# An antibody against the strand surface of a DUF1934 protein

The binder covers a surface made mostly of β-strands, where hydrophobic side chains lie among charged and polar ones. The target is a DUF1934 family protein from Mycoplasmatota, and the binder is an antibody Fv. All structures and outcomes here are computed estimates, with nothing measured at the bench.

Target sequence: MKVQVDFSLMATDGTSIRFLTDGELTVEDNIRRLKFIEQTDAKLLTAIDIYTNKVKILRTGLIMMDMELNPQHETTLKMNTKEKFEMSMRCITDHLVIDDDYFEAIYQTEMDKEQGVYHQLKVTFKQDNTN

Starting antibody: VH: EVQLVESGGGLIQPGGSLRLSCAASGLNLATTDMSWVRQAPGKGLEWVSVITKYGLAFYADSVKGRFTISRDNSKNTLYLQMNSLRAEDTAVYYCARENGGFDSWGQGTLVTVSS VL: DIQMTQSPSSLSASVGDRVTITCQASQDVIKYLNWYQQKPGKAPKLLIYDATNLHTGVPSRFSGSGSGTDFTFTISSLQPEDIATYYCQQDAKLPYTFGQGTRLEIK

Predicted structure:
Amino acid sequence: MKVQVDFSLMATDGTSIRFLTDGELTVEDNIRRLKFIEQTDAKLLTAIDIYTNKVKILRTGLIMMDMELNPQHETTLKMNTKEKFEMSMRCITDHLVIDDDYFEAIYQTEMDKEQGVYHQLKVTFKQDNTN
Amino acid sequence: EVQLVESGGGLIQPGGSLRLSCAASGLNLATTDMSWVRQAPGKGLEWVSVITKYGLAFYADSVKGRFTISRDNSKNTLYLQMNSLRAEDTAVYYCARENGGFDSWGQGTLVTVSS
Amino acid sequence: DIQMTQSPSSLSASVGDRVTITCQASQDVIKYLNWYQQKPGKAPKLLIYDATNLHTGVPSRFSGSGSGTDFTFTISSLQPEDIATYYCQQDAKLPYTFGQGTRLEIK
């Protein structure tokens, strides 16, 4: 199913990303998978699996990034490059709202033990009305 | 009727501190994004900071590390703590609510930073 | 940062004239472009949000159009009370940024 994706990310490290792009939504067994190409310089291919109570994000391209947004427990953000450089960060989801055509999350990523980067992410995906 | 009333402005020397307050009535600060916007005398508008309805705070680069936005939901009041003030911080400071643009503004409070 | 450039910086027009102000963003702001009116010694007042939507209580002689990077604000028939400085502002991405302003005077 074709959808229009509005992607919005704000982070306390100064990151601010906003774009509108075409995406594809598939649904199987109550899991919604949203796919799109990020309209940033990196052009990462992004797949987001939206569950009832959590969201899993896979981004691929020059890097590979695997992240789960889950308010029930701490998760790990994993990142690789093609040169086999690996890193991981703690991911703490403070707030997650999931609805029919969007989700919104407040989460922290933390590589050392002293300071996290806080993020506010909203992804809206509405069906294309081409009637 | 929505009303926003700023206070706490005044004359301060460089390196000093001030705390601005914005008392709200007719709206609930806990459910909206709130910003500080400033205007230097005879100049245009400059966004300073926002606190989102989720409590996350973001800042313009020119004030980051020196200014802190906060709110007290029980008093329905927004704050801007300004430290290490500089002459270029001289401006009228407005608080504003975002609801499809900045749809409500206070009257502003003047901050003058001068030796 | 997204820079917002207004044109013209100032203008004079007669009562009843059609007035047009443009705003150009240095990056795509989609539809997230607002217009404000500011009279001397007063706070700004929202006129138009999301490029085209008239804020509640704003007279219908005010309108906005555009998307992406190029936006236009129009007063269809200038009234004496429209003397003010007008600002565009993007709220697509942080930091939120304003145009430099357009001062409107009546001949």
């Amino acid at each position: 199913m074709k959808v229009q994706v509005d992607f919005s990310l704000m982070a306390t490290d100064g990151t601010s990303i906003r774009f509108l792009t075409d995406g594809e939504l598939t649904v199987e067994d109550n899991i919604r998978r949203l796919k799109f190409i990020e309209q940033t310089d990196a052009k990462l291919l992004t797949a987001i699996d939206i569950y009832t109570n959590k969201v899993k994000i896979l981004r691929t391209g020059l890097i590979m990034m695997d992240m789960e947004l889950n308010p029930q427990h701490e998760t790990t953000l994993k990142m690789n490059t093609k040169e086999k450089f690996e890193m991981s960060m703690r991911c703490i989801t403070d707030h997650l709202v999931i609805d029919d055509d969007y989700f919104e999350a407040i989460y922290q990523t933390e590589m050392d033990k002293e300071q996290g980067v806080y993020h506010q992410l909203k992804v809206t995906f509405k069906q294309d009305n081409t009637n | 009727e929505v009303q926003l009333v700023e206070s706490g402005g005044g004359l301060i020397q460089p390196g000093g501190s001030l705390r601005l307050s914005c008392a709200a009535s007719g709206l609930n600060l806990a459910t909206t994004d709130m910003s500080w916007v400033r205007q230097a005398p005879g100049k245009g508008l400059e966004w300073v900071s926002v606190i989102t309805k989720y409590g996350l705070a973001f800042y313009a680069d020119s004030v980051k590390g020196r200014f802190t936005i906060s709110r007290d939901n029980s008093k329905n009041t927004l704050y801007l703590q300004m430290n290490s003030l500089r002459a270029e911080d001289t401006a009228v400071y407005y608080c504003a609510r975002e609801n499809g643009g900045f749809d409500s503004w206070g009257q502003g409070t003047l901050v003058t930073v001068s030796s | 940062d997204i820079q917002m450039t207004q044109s013209p910086s100032s203008l004079s027009a007669s009562v009843g004239d059609r007035v047009t102000i443009t705003c150009q963003a240095s990056q795509d702001v989609i539809k997230y472009l607002n217009w404000y009116q500011q009279k001397p010694g007063k706070a700004p007042k929202l006129l138009i949000y999301d490029a085209t939507n008239l804020h509640t209580g704003v007279p219908s002689r005010f309108s906005g159009s555009g998307s992406g990077t190029d936006f236009t604000f129009t007063i269809s028939s200038l009234q004496p009370e429209d003397i003010a400085t007008y600002y565009c502002q993007q709220d697509a991405k942080l930091p939120y940024t304003f145009g430099q302003g357009t001062r409107l005077e009546i001949k």

Residues are numbered sequentially along each chain, not by an antibody scheme. Each mutant is compared with the parent sequence, meaning the best design so far, and its edits carry forward only where stated.

## The light-chain loops and CDR-H2

Problem: What does light-chain I30Y do in CDR-L1?

Solution: It is predicted to be harmless, with no real gain. Isoleucine lies against target R18, F19 and L20, while tyrosine keeps only the last two. Either side chain appears adequate for this patch.

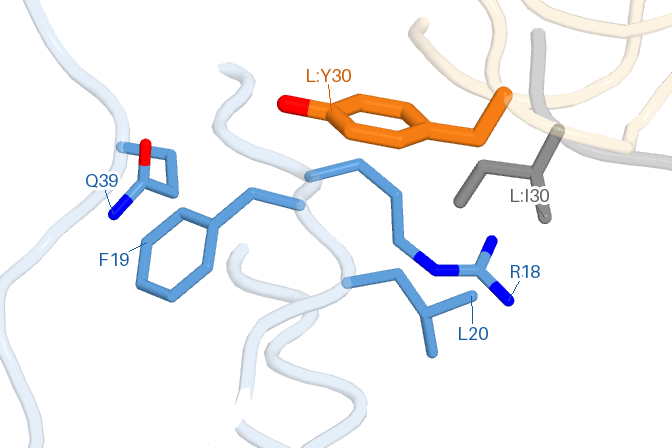
Light-chain I30Y, with the old side chain gray, the new one orange, and target R18, F19, L20 and Q39 blue. Dashes in these pictures mark polar contacts in a single prediction; some don't hold up in repeat predictions, and the text doesn't count them.

Problem: How does heavy-chain Y54T fare together with light-chain Y32V?

Solution: The modelled interaction gets much weaker. In the parent sequence, heavy-chain Y54 rests on target H95, E104 and I106 and hydrogen-bonds to E104, while light-chain Y32 hydrogen-bonds to target D6 and R18. The mutant cannot be placed reliably. Shorter side chains probably fail to span these gaps, but either edit could be responsible.

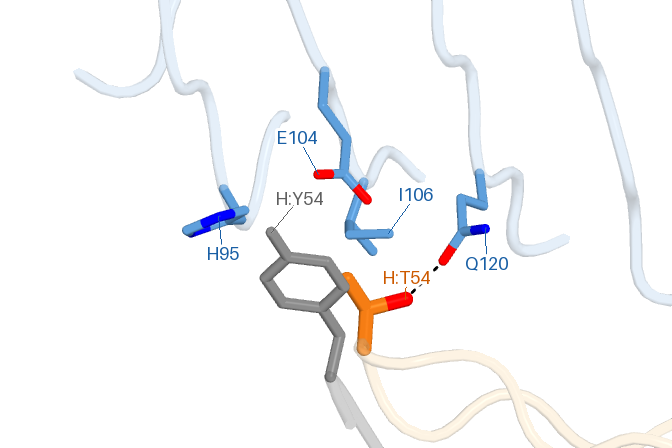
Heavy-chain Y54T beside target H95, E104, I106 and Q120.

Problem: What follows from light-chain L94I in CDR-L3?

Solution: The edit is expected to enhance affinity and joins the parent sequence. Both residues touch target M10 and make a backbone hydrogen bond to target S16, so the contacts alone do not explain the gain.

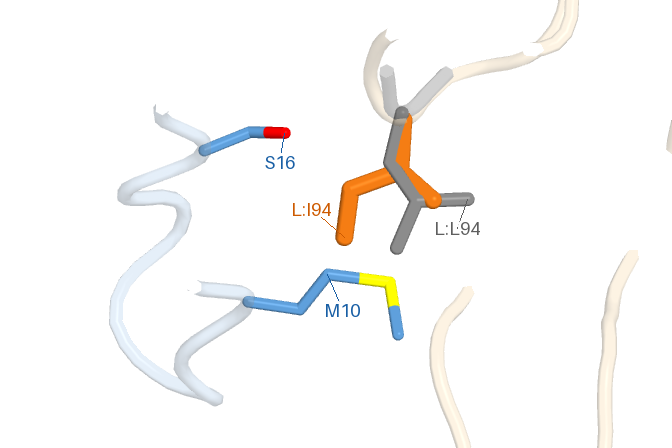
Light-chain L94I with target M10 and S16.

Problem: What happens when heavy-chain T52I accompanies light-chain I30Y?

Solution: The pair comes out ahead in the prediction, and both edits are kept. Heavy-chain I52 still leans on target Q120 but lacks threonine's hydrogen bond. Light-chain Y30 again covers target F19 and L20 without R18. Meanwhile, heavy-chain L56 loses target I106 and Q120, and heavy-chain F58 loses target T12. These losses do not explain a gain. The earlier neutrality of I30Y points toward T52I, but that edit is not tested alone.

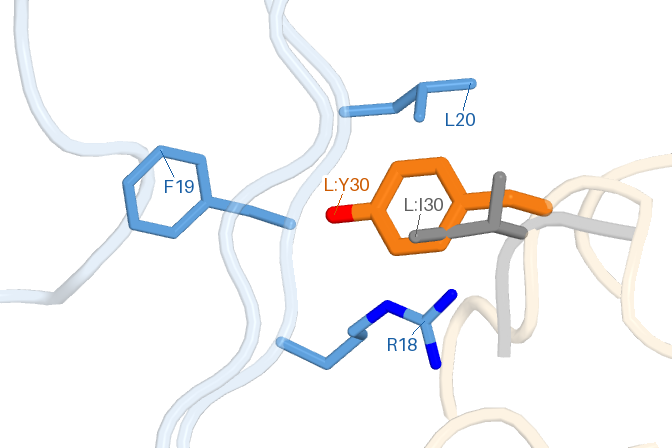
Light-chain I30Y near target R18, F19 and L20.

## CDR-H2 across the strands

Problem: How does the interface respond to heavy-chain F58L?

Solution: The edit is predicted to be very harmful. The phenylalanine sits against target M10 and A11, and with leucine no dependable binding arrangement emerges. Leucine is also hydrophobic, so the ring's reach and flat face probably matter.

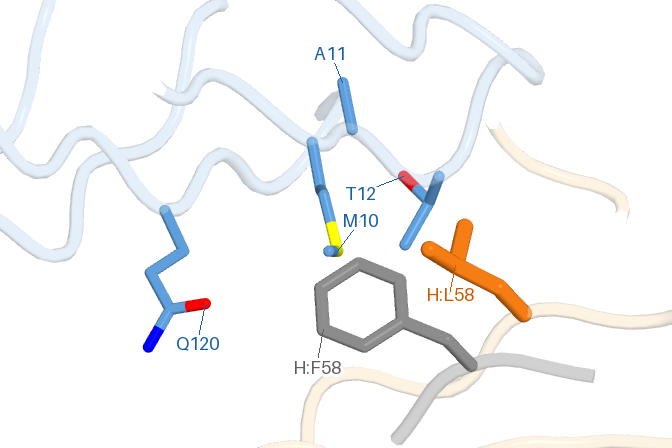
Heavy-chain F58L with target M10, A11, T12 and Q120.

Problem: What comes of heavy-chain Y54H/L56M plus light-chain Y96W?

Solution: This mutant falls far behind in the prediction, and its placement is uncertain. The edits alter heavy-chain Y54 at target E104, heavy-chain L56 against target T12 and Y118, and light-chain Y96, which only grazes target M10. Histidine may not reproduce tyrosine's hydrogen bond, but the three effects cannot be separated.

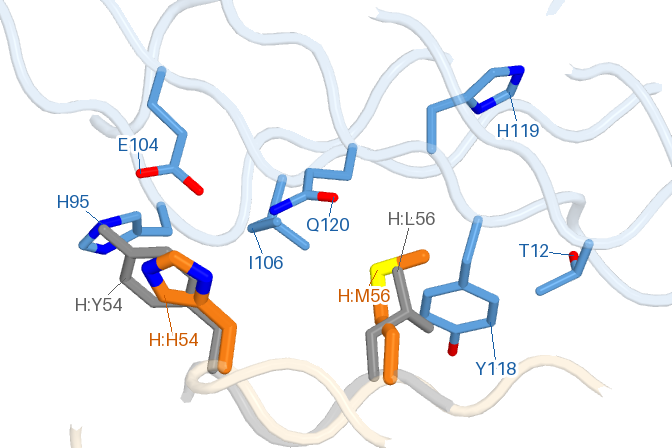
Heavy-chain Y54H/L56M among target T12, H95, E104, I106 and Y118.

Problem: What is the effect of heavy-chain I52N?

Solution: Predicted binding is about unchanged, and isoleucine stays. Asparagine replaces packing against target Q120 with a hydrogen bond, and heavy-chain L56 regains target I106. Glutamine offers both methylene groups and an amide, which may let it accept either kind of partner.

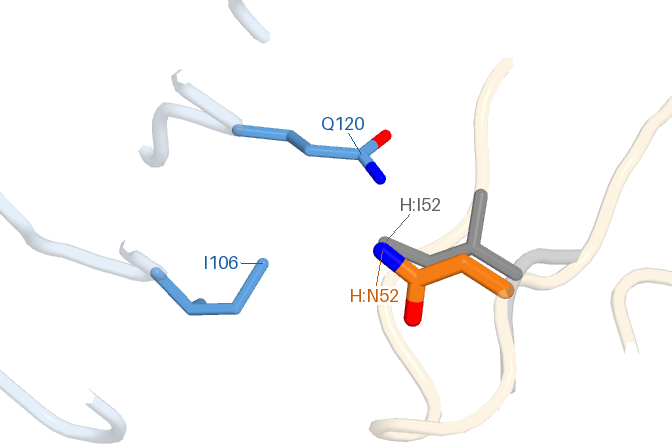
Heavy-chain I52N next to target I106 and Q120.

## Around target R18, Q120 and E104

Problem: Where does light-chain Y32S/A92D leave the design?

Solution: It is expected to reduce affinity sharply, and no trustworthy complex is found. In the parent sequence, light-chain Y32 hydrogen-bonds to target D6 and R18, and the light-chain A92 backbone also bonds to R18. Aspartate might seem a natural partner for arginine, but target D6 could repel it, and serine removes the ring lying against R18. Neither edit is isolated.

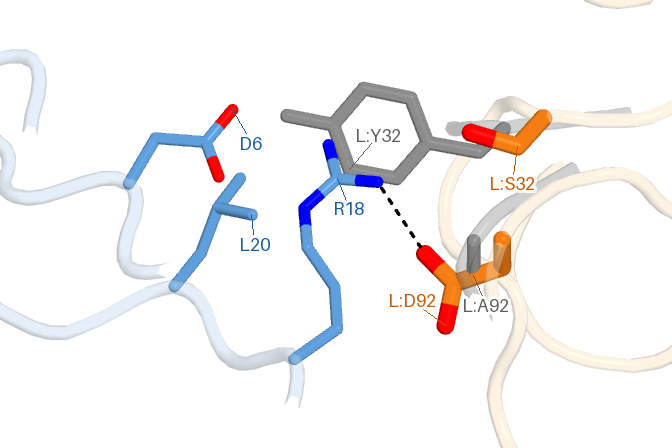
Light-chain Y32S/A92D with target D6, R18 and L20.

Problem: How does heavy-chain I52P/L56I perform with light-chain K93S?

Solution: The modelled interaction becomes far weaker, leaving the new contacts unknown. Beforehand, heavy-chain I52 meets target Q120, heavy-chain L56 meets target T12 and Y118, and light-chain K93 meets target S16. Proline could distort CDR-H2 by restricting its backbone, though the other edits may contribute.

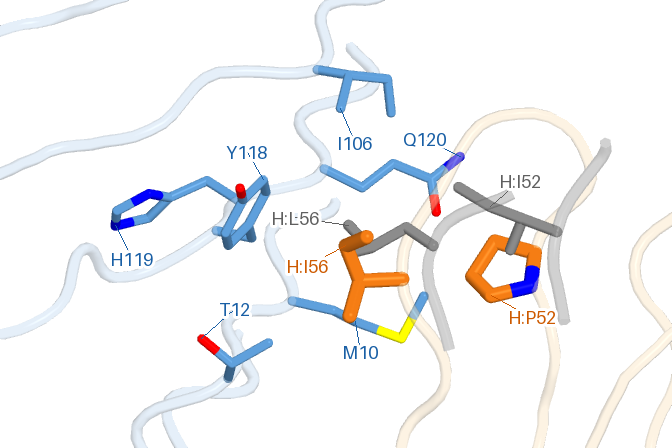
Heavy-chain I52P/L56I near target T12, I106, Y118 and Q120.

Problem: What does heavy-chain Y54T do alone?

Solution: It comes out far behind in the prediction, with no reliable fit to the target. Threonine has a hydroxyl but is probably too short to reach target E104 or cover H95 and I106 as tyrosine does. This edit could account for the earlier loss alongside light-chain Y32V, without showing that Y32V is harmless.

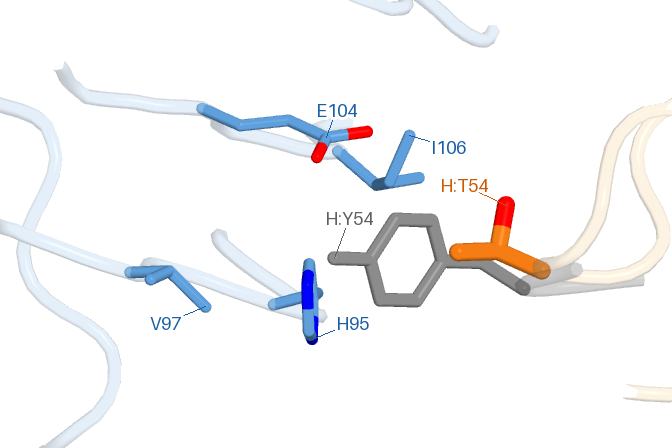
Heavy-chain Y54T facing target H95, V97, E104 and I106.

Problem: What changes with light-chain Y32F?

Solution: The modelled interaction gets stronger, and the edit enters the parent sequence. The hydrogen bonds to target D6 and R18 disappear, but the ring stays against R18 and now meets L20. Heavy-chain F58 also recovers target T12. Better packing may outweigh the lost bonds, especially since a hydroxyl must give up water to enter an interface.

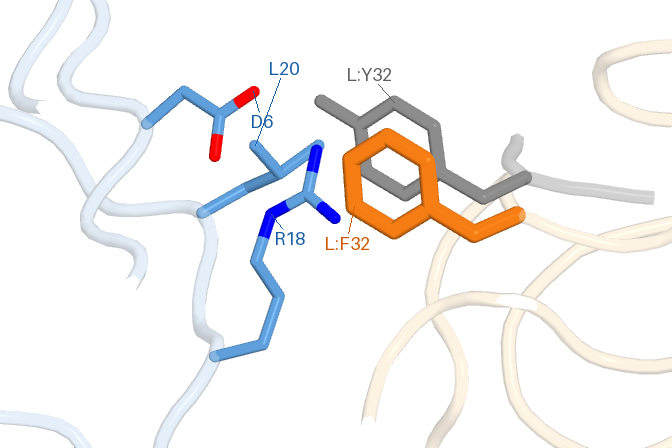
Light-chain Y32F beside target D6, R18 and L20.

## Around target Y118 and M10

Problem: What results from heavy-chain L56V/E98N with light-chain Y96W?

Solution: The combination is predicted to be helpful, and all three edits carry forward. Light-chain W96 settles against target M10, which tyrosine only brushes. Heavy-chain V56 keeps target Y118 but gives up I106, while heavy-chain position 98, in CDR-H3, makes no lasting contact before or after. The larger ring on methionine is a plausible source of the gain, but no edit can be credited alone.

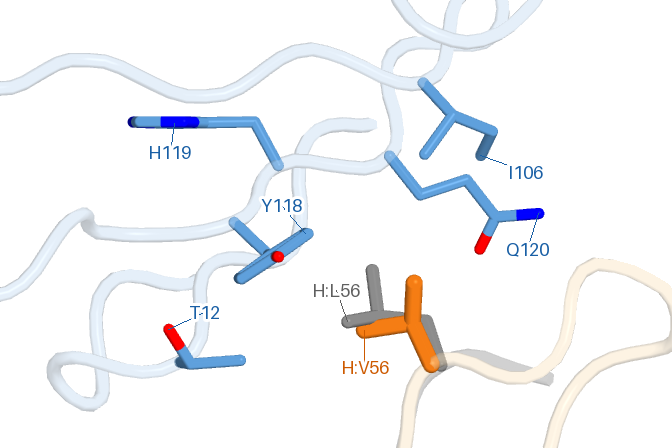
Heavy-chain L56V with target T12, I106, Y118 and Q120.

Problem: How does heavy-chain V56M combine with light-chain I94V?

Solution: A large drop in affinity is expected. Methionine extends from target Y118 to I106 and H119, and light-chain V94 retains the contacts with target M10 and S16. However, light-chain A92 loses its packing against target R18, and light-chain W96 loses M10. One or both edits may shift the antibody, adding contacts on one side at the other's expense.

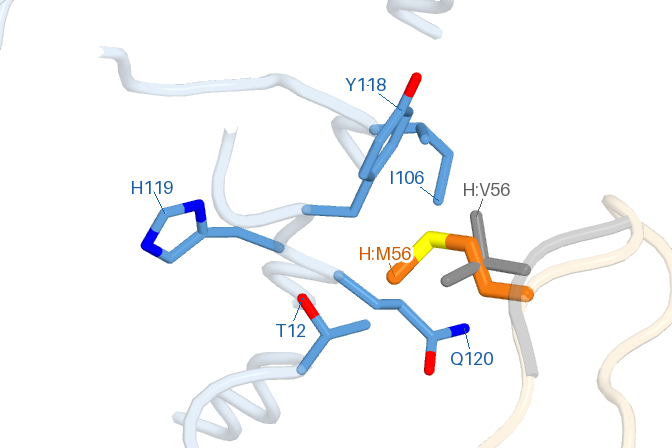
Heavy-chain V56M near target I106, Y118 and H119.

## CDR-H2 and CDR-L1

Problem: What happens with heavy-chain Y54F and light-chain F32Y together?

Solution: The pair is predicted to be very harmful and yields no convincing complex. Heavy-chain position 54 loses the hydroxyl suited to bonding with target E104, while light-chain position 32 gains one where its ring meets target R18 and L20. This mutant alone cannot apportion the loss.

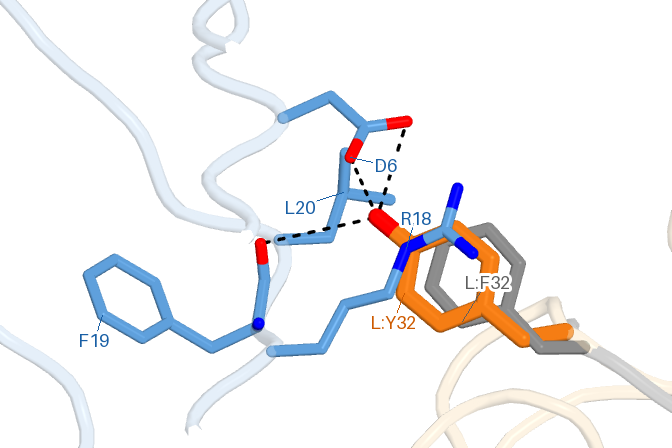
Light-chain F32Y among target D6, R18, F19 and L20.

Problem: How does heavy-chain I52L compare with the parent sequence?

Solution: It lands far behind in the prediction and cannot be positioned with confidence. Threonine, isoleucine and asparagine all engage target Q120 from here, so neither hydrophobicity nor β-branching gives a simple rule. Leucine's shape may fit poorly, but the contacts leave the cause open.

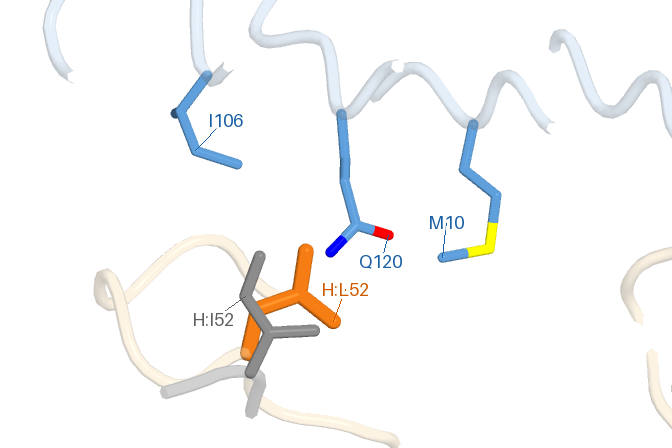
Heavy-chain I52L with target M10, I106 and Q120.

Problem: What does light-chain F32Y do by itself?

Solution: It is expected to reduce affinity. Tyrosine hydrogen-bonds to target D6 and stays against R18 but loses L20, again suggesting that packing is worth more here. The loss is milder than with heavy-chain Y54F added, implying that the Y54 hydroxyl matters.

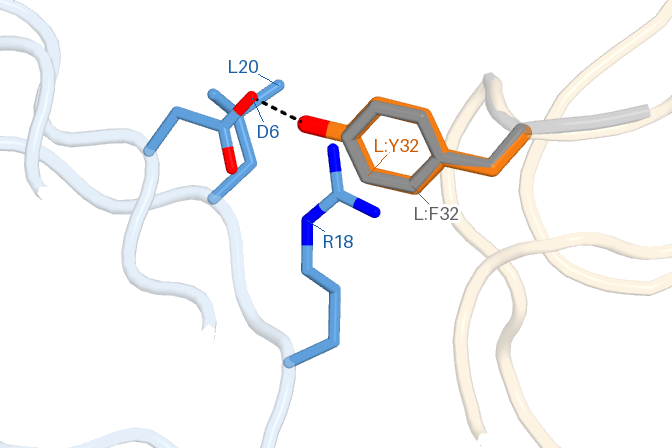
Light-chain F32Y next to target D6, R18 and L20.

## The whole interface

The best design carries heavy-chain T52I/L56V/E98N and light-chain I30Y/Y32F/L94I/Y96W. It comes out far ahead of the starting antibody in the prediction, with a confidently modelled interface.

Final antibody: VH: EVQLVESGGGLIQPGGSLRLSCAASGLNLATTDMSWVRQAPGKGLEWVSVIIKYGVAFYADSVKGRFTISRDNSKNTLYLQMNSLRAEDTAVYYCARNNGGFDSWGQGTLVTVSS VL: DIQMTQSPSSLSASVGDRVTITCQASQDVYKFLNWYQQKPGKAPKLLIYDATNLHTGVPSRFSGSGSGTDFTFTISSLQPEDIATYYCQQDAKIPWTFGQGTRLEIK

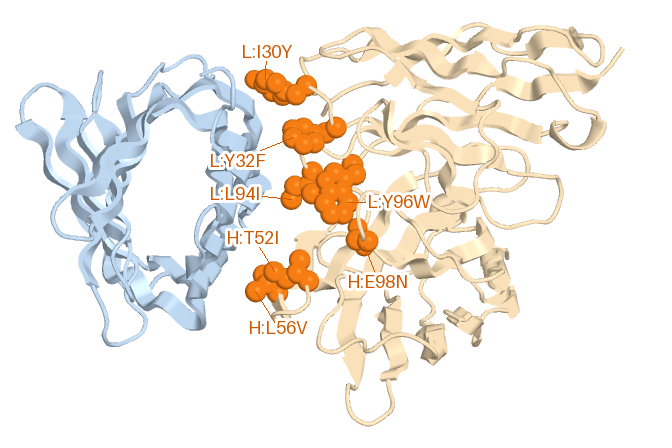
The final complex, with the target pale blue, the binder pale orange, and side chains that differ from the start as orange spheres.

On the heavy chain, the predictions favor tyrosine at 54, covering target H95 and I106 and bonding to E104, and phenylalanine at 58 over target M10, A11 and T12. Position 52 accepts isoleucine or asparagine against target Q120, and valine suffices at 56 against target Y118.

On the light chain, they favor phenylalanine at 32 against target R18 and L20, and isoleucine at 94 against target M10. Tryptophan at 96 also meets M10, though its support comes from a combined edit, and position 30 takes isoleucine or tyrosine. Backbone hydrogen bonds from light-chain D91 and I94 hold target R18 and S16.

The predictions argue against shrinking heavy-chain Y54 or F58, placing leucine at heavy-chain 52, or restoring the hydroxyl at light-chain 32. Proline at heavy-chain 52, methionine at heavy-chain 56 and small residues at light-chain 32 are suspect, though tested only in combinations. Overall, this surface appears to favor well-fitted rings and compact hydrophobic side chains, supported by a few well-placed hydrogen bonds.